# Side-chain replacements in a nanobody against an Amycolatopsis CdiI-domain protein

The starting design was a nanobody modelled against a largely helical face of a CdiI immunity protein domain-containing protein from an unclassified Amycolatopsis. All structures and binding effects here are model predictions, and experiments might show otherwise.

Target sequence: MPMSRHFEDFLTAYCAAEEDLTDTAKILRQHPDSELAQRVRAEIDTVISDRLLTLDDARRLMSRTFRTPAEAAEWLAARRVEWFGP

Starting nanobody: DVQLQESGGGSVQAGGSLTLSCTASGLIFNLEIMGWYRQAPGKERELIATISEEGITVYKDSVQGRFIITRDNTGDNTKSTVTLQMNRLKPEDTAVYYCNTFGFGIRPRTWGQGTRVTVSS

Here is the predicted structure of the unmutated complex.
């Protein structure tokens, strides 16, 4: 099952290579009850575990290049910890 | 999609006050969080204040107690306005100030031209 359009929009708007991911982390940590944070939290574990972030999507949505789908999932898992804690 | 226009900048002596405004227009439903950044010459842009739709505010330590972010959620559904009241200004507050928005379904984020604030000693 592919990522939702909303999760794709989140990646493009907040996680693209030119974005300051420190600011993304601050916004999500500072406003955990926001719809933005709640929606990302609700989907991100599935995106990671099911490897839904493909190499093509990473390049298309975020201008990021990974060597394998596992590398992309590991990258996103690191972001999840920064955003929401272990 | 969302257009941002900052205003209210200018020159002021240390200890003075300025009020900045930001209007977000265009496709603006679900603008949950609005915020202010600043960028001093030669430095990276930094997030200094945010306000949620419910009025929850967060400030960077360097501006806490001196800056007040407020938000006008009344009126026209095609615009949303955020204000930054800056008090007891210091020379280190000299920067170009930008607003931005955060929210579910916002795409893509676009920076405005900013508004310049100069604080002389």
């Amino acid at each position: 099952m592919p990522m939702s359009r909303h999760f794709e929009d989140f990646l493009t708007a907040y996680c693209a290579a030119e974005e300051d991911l420190t600011d993304t982390a601050k916004i999500l940590r500072q406003h955990p009850d926001s719809e933005l944070a709640q929606r990302v939290r609700a989907e991100i574990d599935t995106v990671i575990s099911d490897r839904l972030l493909t190499l093509d999507d990473a390049r298309r949505l975020m201008s990021r290049t990974f060597r394998t789908p596992a590398e992309a999932a590991e990258w996103l898992a690191a972001r999840r910890v920064e955003w929401f804690g272990p | 999609d969302v257009q941002l226009q900052e205003s209210g900048g200018g020159s002021v002596q240390a200890g003075g006050s300025l009020t900045l405004s930001c209007t977000a227009s265009g496709l603006i439903f679900n603008l949950e969080i609005m915020g202010w950044y600043r960028q001093a010459p030669g430095k990276e842009r930094e997030l200094i204040a945010t306000i949620s739709e419910e009025g929850i505010t967060v400030y960077k330590d360097s501006v806490q107690g001196r800056f007040i972010i407020t938000r006008d959620n009344t009126g026209d559904n095609t615009k949303s306005t955020v204000t930054l009241q800056m008090n007891r200004l210091k020379p280190e507050d000299t920067a170009v100030y930008y607003c931005n928005t955060f929210g579910f379904g916002i795409r893509p984020r676009t920076w405005g031209q900013g508004t310049r604030v100069t604080v002389s000693s």

Numbering is sequential along each chain, and residues belong to the nanobody unless assigned to the target.

In CDR3, Phe102 lay against target Tyr14 and Ile27, the Gly103 backbone hydrogen-bonded to that tyrosine, and Phe104 met target His6, Glu35 and Arg39. Arg107 and Arg109 formed salt bridges with target Asp9 and Glu19, respectively. In CDR1, Glu32 hydrogen-bonded to the target backbone at Glu35 and Leu36, while Ile33 covered target Ile27 and His31. CDR2 reached target Gln30 and His31, and framework Tyr37 and Leu47 leaned on target Asp23 and Ile27.

Each variant was made from the best design so far, called the parent.

## Ser52 to Thr, Val58 to Ile, Phe102 to Asp

Ser52 grazed target His31, Val58 met target Gln30, and Phe102 covered target Tyr14 and Ile27. Predicted affinity fell sharply, and the parent was kept. No reliable pose emerged. Burying a carboxylate against hydrophobic side chains was probably costlier than either conservative replacement.

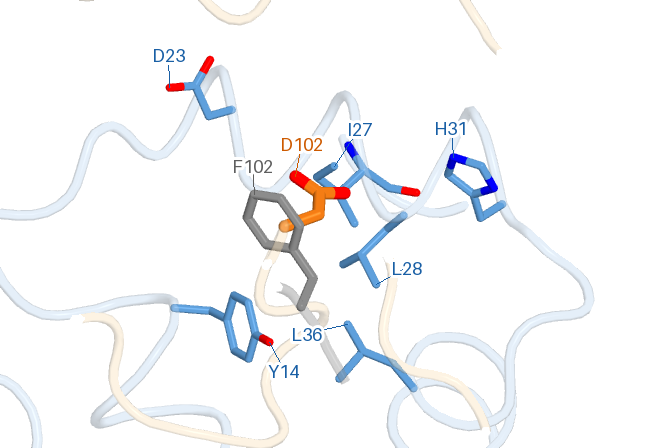
Phe102 to Asp, overlaid on the parent's pose near target Tyr14 and Ile27, with the old side chain gray, the new one orange and target residues blue. Dashes in these pictures mark polar contacts in a single prediction; some don't hold up in repeat predictions, and the text doesn't count them.

## Thr50 to Tyr, Thr101 to Val, Ile106 to Leu

Thr50 hydrogen-bonded to target His31, while Thr101 and Ile106 only brushed target Tyr14. The combination was predicted to be very damaging and was dropped. It could not be placed confidently, though tyrosine may have been too long for the space threonine occupied.

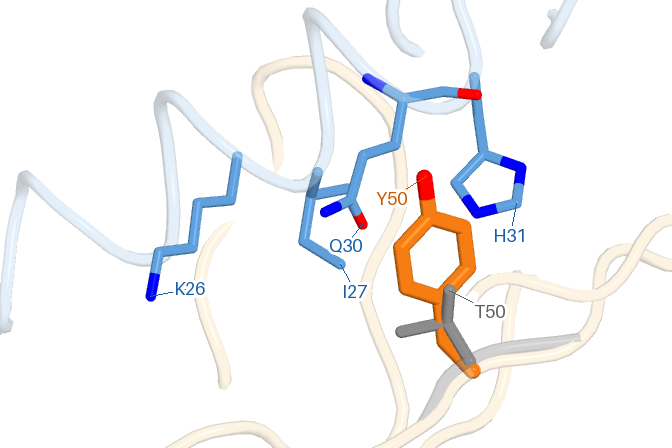
Thr50 to Tyr, overlaid on the parent's pose near target Ile27, Gln30 and His31.

## Phe102 to Ile, Gly103 to Ala, Arg107 to Ser

Phe102 and Gly103 both held target Tyr14, and Arg107 paired with target Asp9 near the like charge of target Arg5. Predicted binding was weaker, so the parent stayed. The pose was uncertain, but losing both an aromatic face and a charge pair could explain the decline.

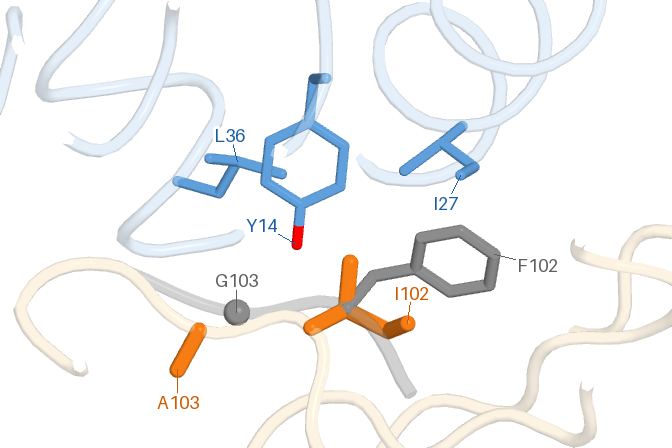
Phe102 to Ile and Gly103 to Ala, with target Tyr14, Ile27 and Leu36.

## Phe102 to Asn, Gly103 to Glu, Arg107 to Glu

The same residues, facing target Tyr14, Ile27 and Asp9, now became polar or acidic. This was expected to hurt badly and was discarded. No dependable pose resulted. Asparagine would cover the hydrophobic patch poorly, and Glu107 might repel target Asp9.

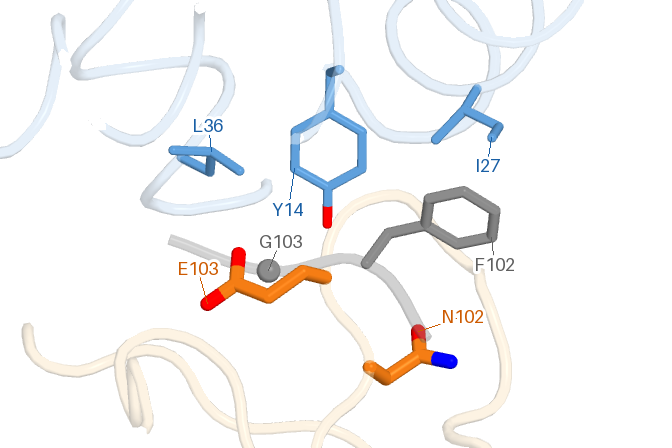
Gly103 to Glu and Phe102 to Asn, with target Tyr14, Ile27 and Leu36.

## Ser52 to Asp, Pro108 to His

Ser52 scarcely reached target His31, and Pro108 had no consistent partner. Predicted affinity rose greatly, and this variant became the parent.

Asp52 pressed against target His31 and hydrogen-bonded to it, whereas His108 merely skimmed target Ala13. Ile33 and Glu53 gained contact with target Ser34, and Tyr37 bonded to target Asp23. Glu32 lost its contacts with target Glu35, including a close approach of like charges. A carboxylate is a good acceptor for a histidine NH, making Asp52 a plausible contributor, although removing proline may also have relaxed CDR3.

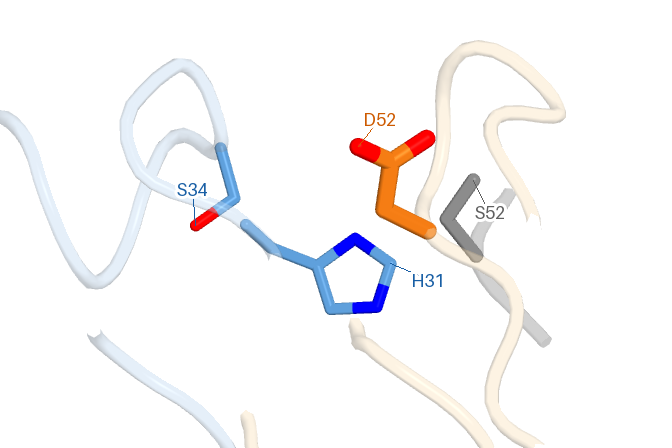
Ser52 to Asp, with target His31 and Ser34.

## Phe102 to Ile, Gly103 to Tyr, Phe104 to Ala

In the new parent, Phe102 touched target Tyr14, Asp23 and Ile27, Gly103 bonded to that tyrosine, and Phe104 met target His6 and Arg39. Predicted binding was much weaker, and the parent stood. The pose was unresolved. Both phenylalanine sites probably lost packing that a ring between them could not restore.

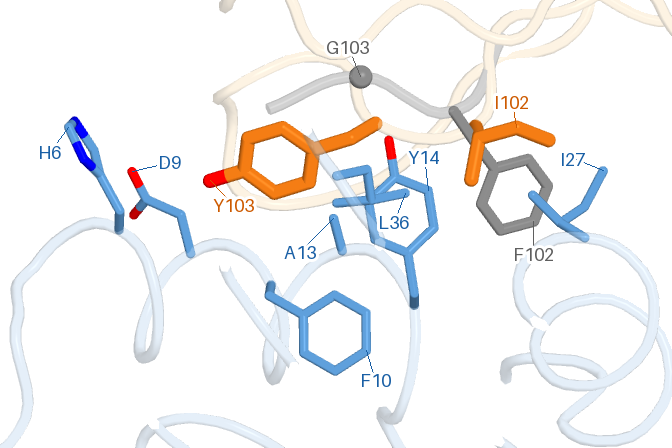
Phe102 to Ile and Gly103 to Tyr, overlaid on the parent's pose near target Ala13, Tyr14 and Ile27.

## Phe102 to Leu, Phe104 to Leu

These rings spanned the target from Tyr14 and Ile27 to His6 and Arg39. Replacing both was predicted to be highly damaging, and the variant was set aside. It gave no trustworthy pose. Hydrophobicity alone was apparently insufficient at one or both positions.

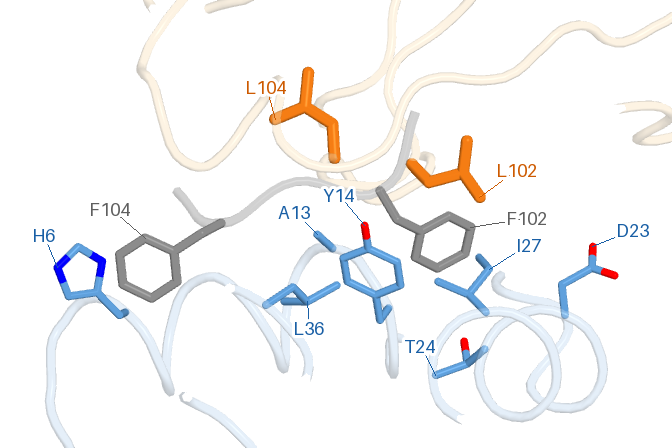
Phe102 to Leu and Phe104 to Leu, with target His6, Tyr14 and Ile27.

## Ile51 to Asp, Phe102 to Tyr, Phe104 to Met

Ile51 hardly met target His31, while the phenylalanines occupied their patches around target Tyr14 and Arg39. Predicted affinity dropped steeply, leaving the parent in place.

Tyr102 retained target Tyr14 and Ile27, but Met104 held only target Arg39. Target Asp23 lost its bonds to Tyr37 and Arg109. Position 51 usually points into a nanobody's core, so a charge there may have unsettled the fold.

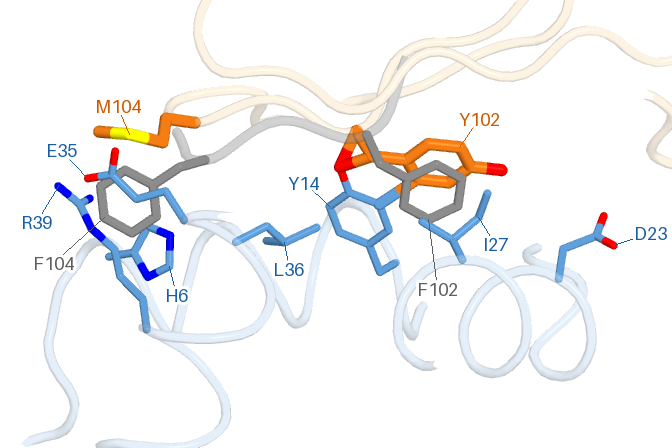
Phe102 to Tyr and Phe104 to Met, with target His6, Tyr14, Ile27 and Arg39.

## Gly103 to Leu, Arg107 to Leu, Arg109 to Val

Gly103 bonded to target Tyr14, Arg107 lay along target Asp9 and Thr12, and Arg109 bridged to target Glu19 and Asp23. The set was expected to hurt considerably and was not kept.

Both leucines preserved their predecessors' contacts, but Val109 no longer engaged the target, and Tyr37 left target Asp23. The missing salt bridges probably outweighed packing gained elsewhere.

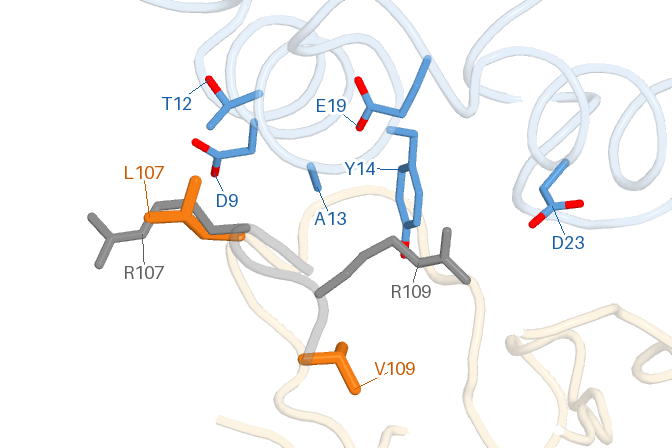
Arg107 to Leu and Arg109 to Val, with target Asp9, Thr12, Glu19 and Asp23.

## Phe29 to Thr, Val58 to Asn, Phe104 to Leu

Phe29 made no lasting contact, Val58 touched target Gln30, and Phe104 rested on target His6 and Arg39. Predicted binding was stronger, and all three replacements were carried forward.

Leu104 settled against target Glu35, Leu36 and Arg39, Asn58 stayed on target Gln30, and Thr29 remained off the interface. Glu32 regained its bond to the backbone of target Glu35, while Tyr37 lost target Asp23. A smaller, branched residue may fit better at 104, and its acceptance suggested that the earlier double-leucine variant had suffered mainly at 102.

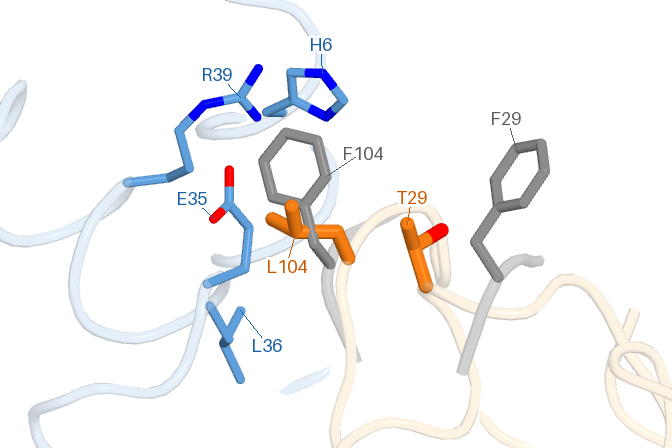
Phe104 to Leu and Phe29 to Thr, with target His6, Glu35, Leu36 and Arg39.

## Ile56 to Ser, Phe102 to Leu, His108 to Arg

Ile56 brushed target Gln30 and His31, Phe102 covered target Tyr14 and Ile27, and His108 grazed target Thr12. A large fall in predicted affinity left the parent unchanged.

Leu102 kept both partners and added a backbone hydrogen bond to target Tyr14, and Arg108 lay against target Thr12. These contacts did not explain the loss, though it again suggested a preference for a ring at 102.

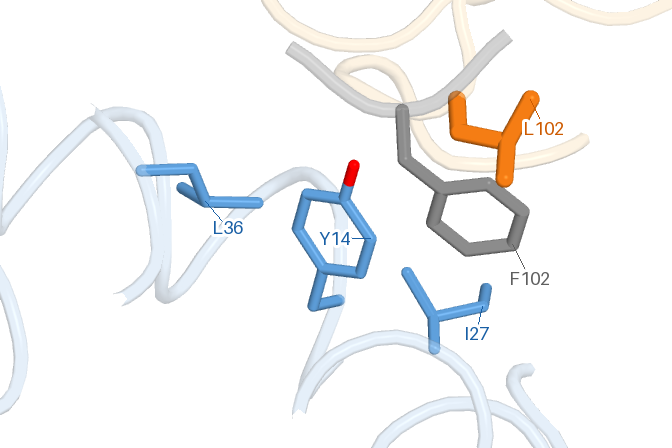
Phe102 to Leu, with target Tyr14, Ile27 and Leu36.

## Asp52 to Thr, Ile56 to Asp, Arg109 to His

Asp52 bonded to target His31, with Ile56 at the margin nearby, and Arg109 ran across target Ala13 and Tyr14 to Glu19. Predicted binding was far weaker, and the variant was dropped.

Thr52 touched target His31 without the hydrogen bond, Asp56 stayed peripheral, and His109 only skimmed target Ala13. Histidine, shorter and mostly neutral, was probably a poor substitute for arginine in the salt bridge.

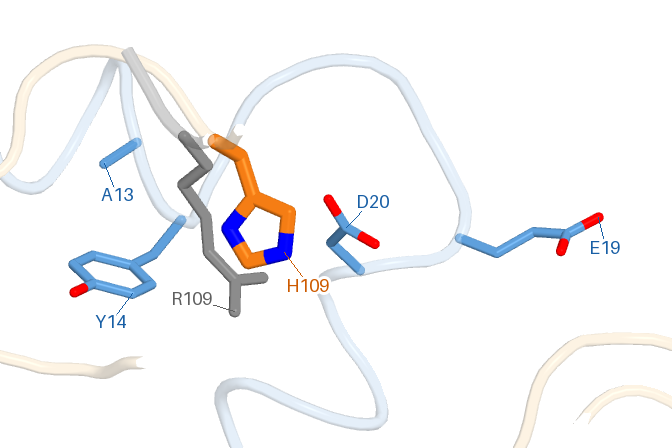
Arg109 to His, with target Ala13, Tyr14 and Glu19.

## Thr50 to His, Phe102 to Tyr, Leu104 to Ile

Thr50 touched target Ile27 and bonded to target His31, Phe102 covered target Tyr14 and Ile27, and Leu104 met target Glu35, Leu36 and Arg39. The combination was predicted to be advantageous and became the parent.

His50 fitted against target Ile27, Gln30 and His31, hydrogen-bonding to the latter two. Tyr102 preserved the ring's contacts, and Ile104 added target His6. The compact, polar imidazole and the extra packing at 104 may both have helped. Tyrosine at 102 now seemed an unlikely sole cause of the loss seen alongside Asp51 and Met104.

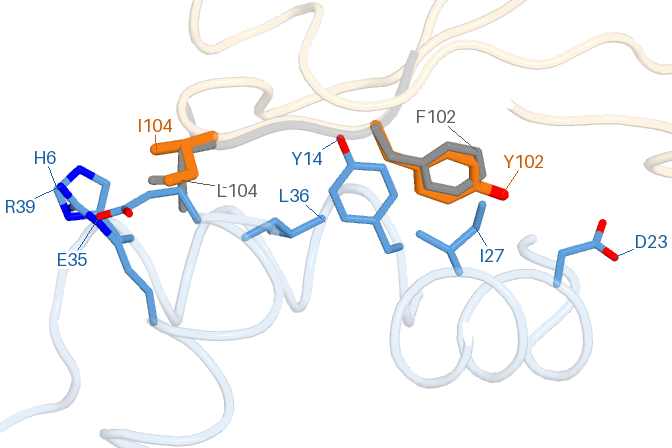
Leu104 to Ile and Phe102 to Tyr, with target His6, Tyr14, Ile27 and Leu36.

## Glu32 to Asn, Asn58 to Ser, Ile104 to Leu

Glu32 held the target backbone at Glu35 and Leu36, Asn58 touched target Gln30, and Ile104 reached from target His6 to Arg39. Predicted affinity fell, so the parent remained.

Asn32 disengaged and Leu104 lost target His6, although Ser58 bonded to target Gln30 and Glu53 picked up the backbone of target Glu35. Glutamate at 32 probably capped exposed NH groups at the start of a target helix, which the shorter, neutral asparagine would do less well.

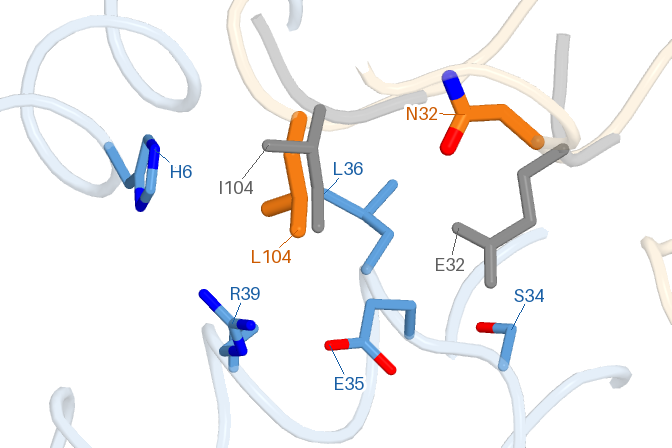
Ile104 to Leu and Glu32 to Asn, with target His6, Ser34, Glu35 and Leu36.

## Asn58 to Ser, Ile106 to Lys, Arg109 to Val

Asn58 met target Gln30, Ile106 lightly contacted target Asp9, Ala13 and Tyr14, and Arg109 paired with target Glu19. These replacements were expected to hurt severely and were discarded. No convincing pose emerged, but valine could not have maintained the salt bridge, a likely part of the cost.

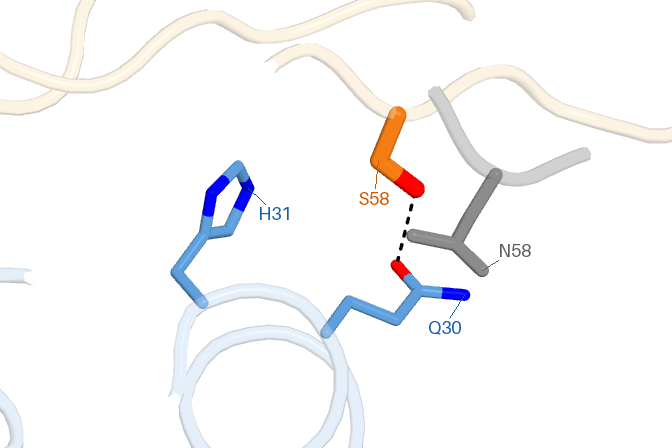
Asn58 to Ser, with target Gln30 and His31.

## Ile33 to Asn, Ile56 to Glu, Asn58 to His

Ile33 covered target Ile27 and His31, while Ile56 grazed and Asn58 rested on target Gln30. Predicted binding weakened greatly, and the parent was retained. With the pose uncertain, the loss of nonpolar cover over target Ile27 was only a tentative explanation.

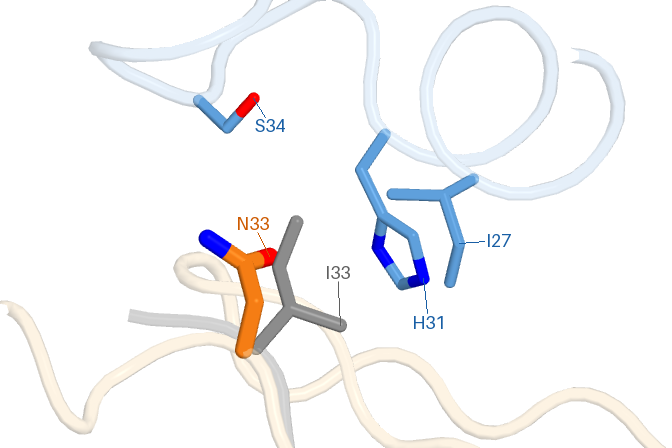
Ile33 to Asn, overlaid on the parent's pose near target Ile27, His31 and Ser34.

## Ile56 to Phe, Arg107 to Gly, Arg109 to Ala

Ile56 sat loosely by target Gln30 and His31, and the arginines paired with target Asp9 and Glu19. The variant was predicted to be very damaging and went no further. It could not be positioned reliably. Removing both charges presumably cost the salt bridges, and glycine may have loosened the loop.

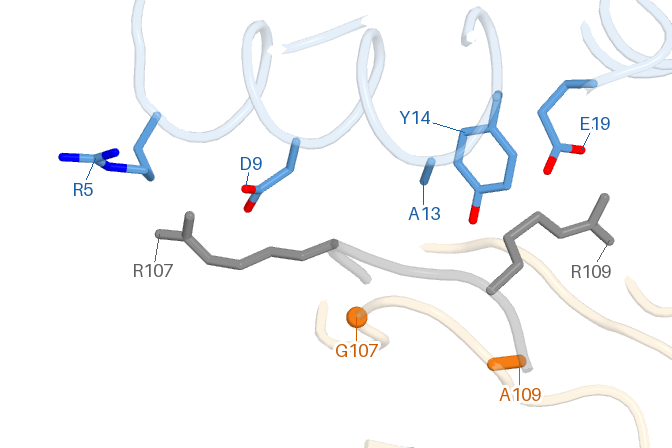
Arg107 to Gly and Arg109 to Ala, overlaid on the parent's pose near target Asp9, Ala13 and Glu19.

## Glu32 to His, Tyr102 to Trp, Gly103 to Asp

Glu32 bonded to the target backbone at Glu35 and Leu36, and Tyr102 and Gly103 engaged target Tyr14. Predicted affinity fell far below that of the parent, which was kept. The pose was again unsettled. Tryptophan and aspartate may have crowded the central patch while histidine gave up the helix cap.

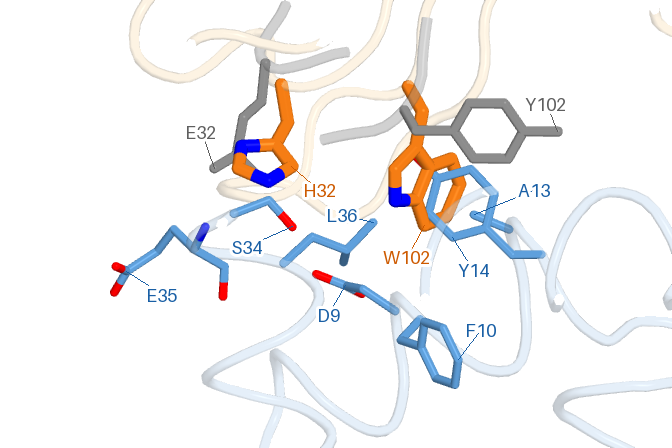
Tyr102 to Trp and Glu32 to His, overlaid on the parent's pose near target Tyr14, Glu35 and Leu36.

## The final design and what the target favors

The best design came from the variant combining Thr50 to His, Phe102 to Tyr and Leu104 to Ile, which inherited Thr29, Asp52, Asn58 and His108. Its interface was confidently modelled, and its predicted binding was far stronger than at the start.

Final nanobody: DVQLQESGGGSVQAGGSLTLSCTASGLITNLEIMGWYRQAPGKERELIAHIDEEGITNYKDSVQGRFIITRDNTGDNTKSTVTLQMNRLKPEDTAVYYCNTYGIGIRHRTWGQGTRVTVSS

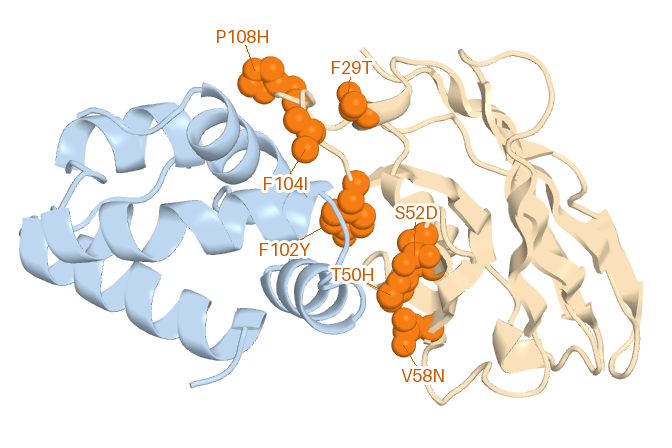
The final complex, with the target pale blue, the nanobody pale orange and side chains that differ from the start as orange spheres.

Because replacements always came in groups, individual preferences are inferences. The predictions favor a hydrophobic center over target Tyr14 and Ile27, built from phenylalanine or tyrosine at 102, Ile33 and Leu47, with Gly103 supplying a backbone hydrogen bond. At 104, a branched hydrophobic residue suits the patch around target Leu36 and Arg39, and isoleucine also reaches target His6.

Around that center, they favor well-matched polar groups: His50 and Asp52 bonding to target His31, Glu32 meeting the target backbone at Glu35 and Leu36, and long, positive side chains at 107 and especially 109, facing target Asp9 and Glu19. They argue against aliphatic, small polar or oversized residues at 102, shortening Arg109, and, less certainly, any side chain at 103, tyrosine at 50, or polar replacements for Ile33 and Ile51.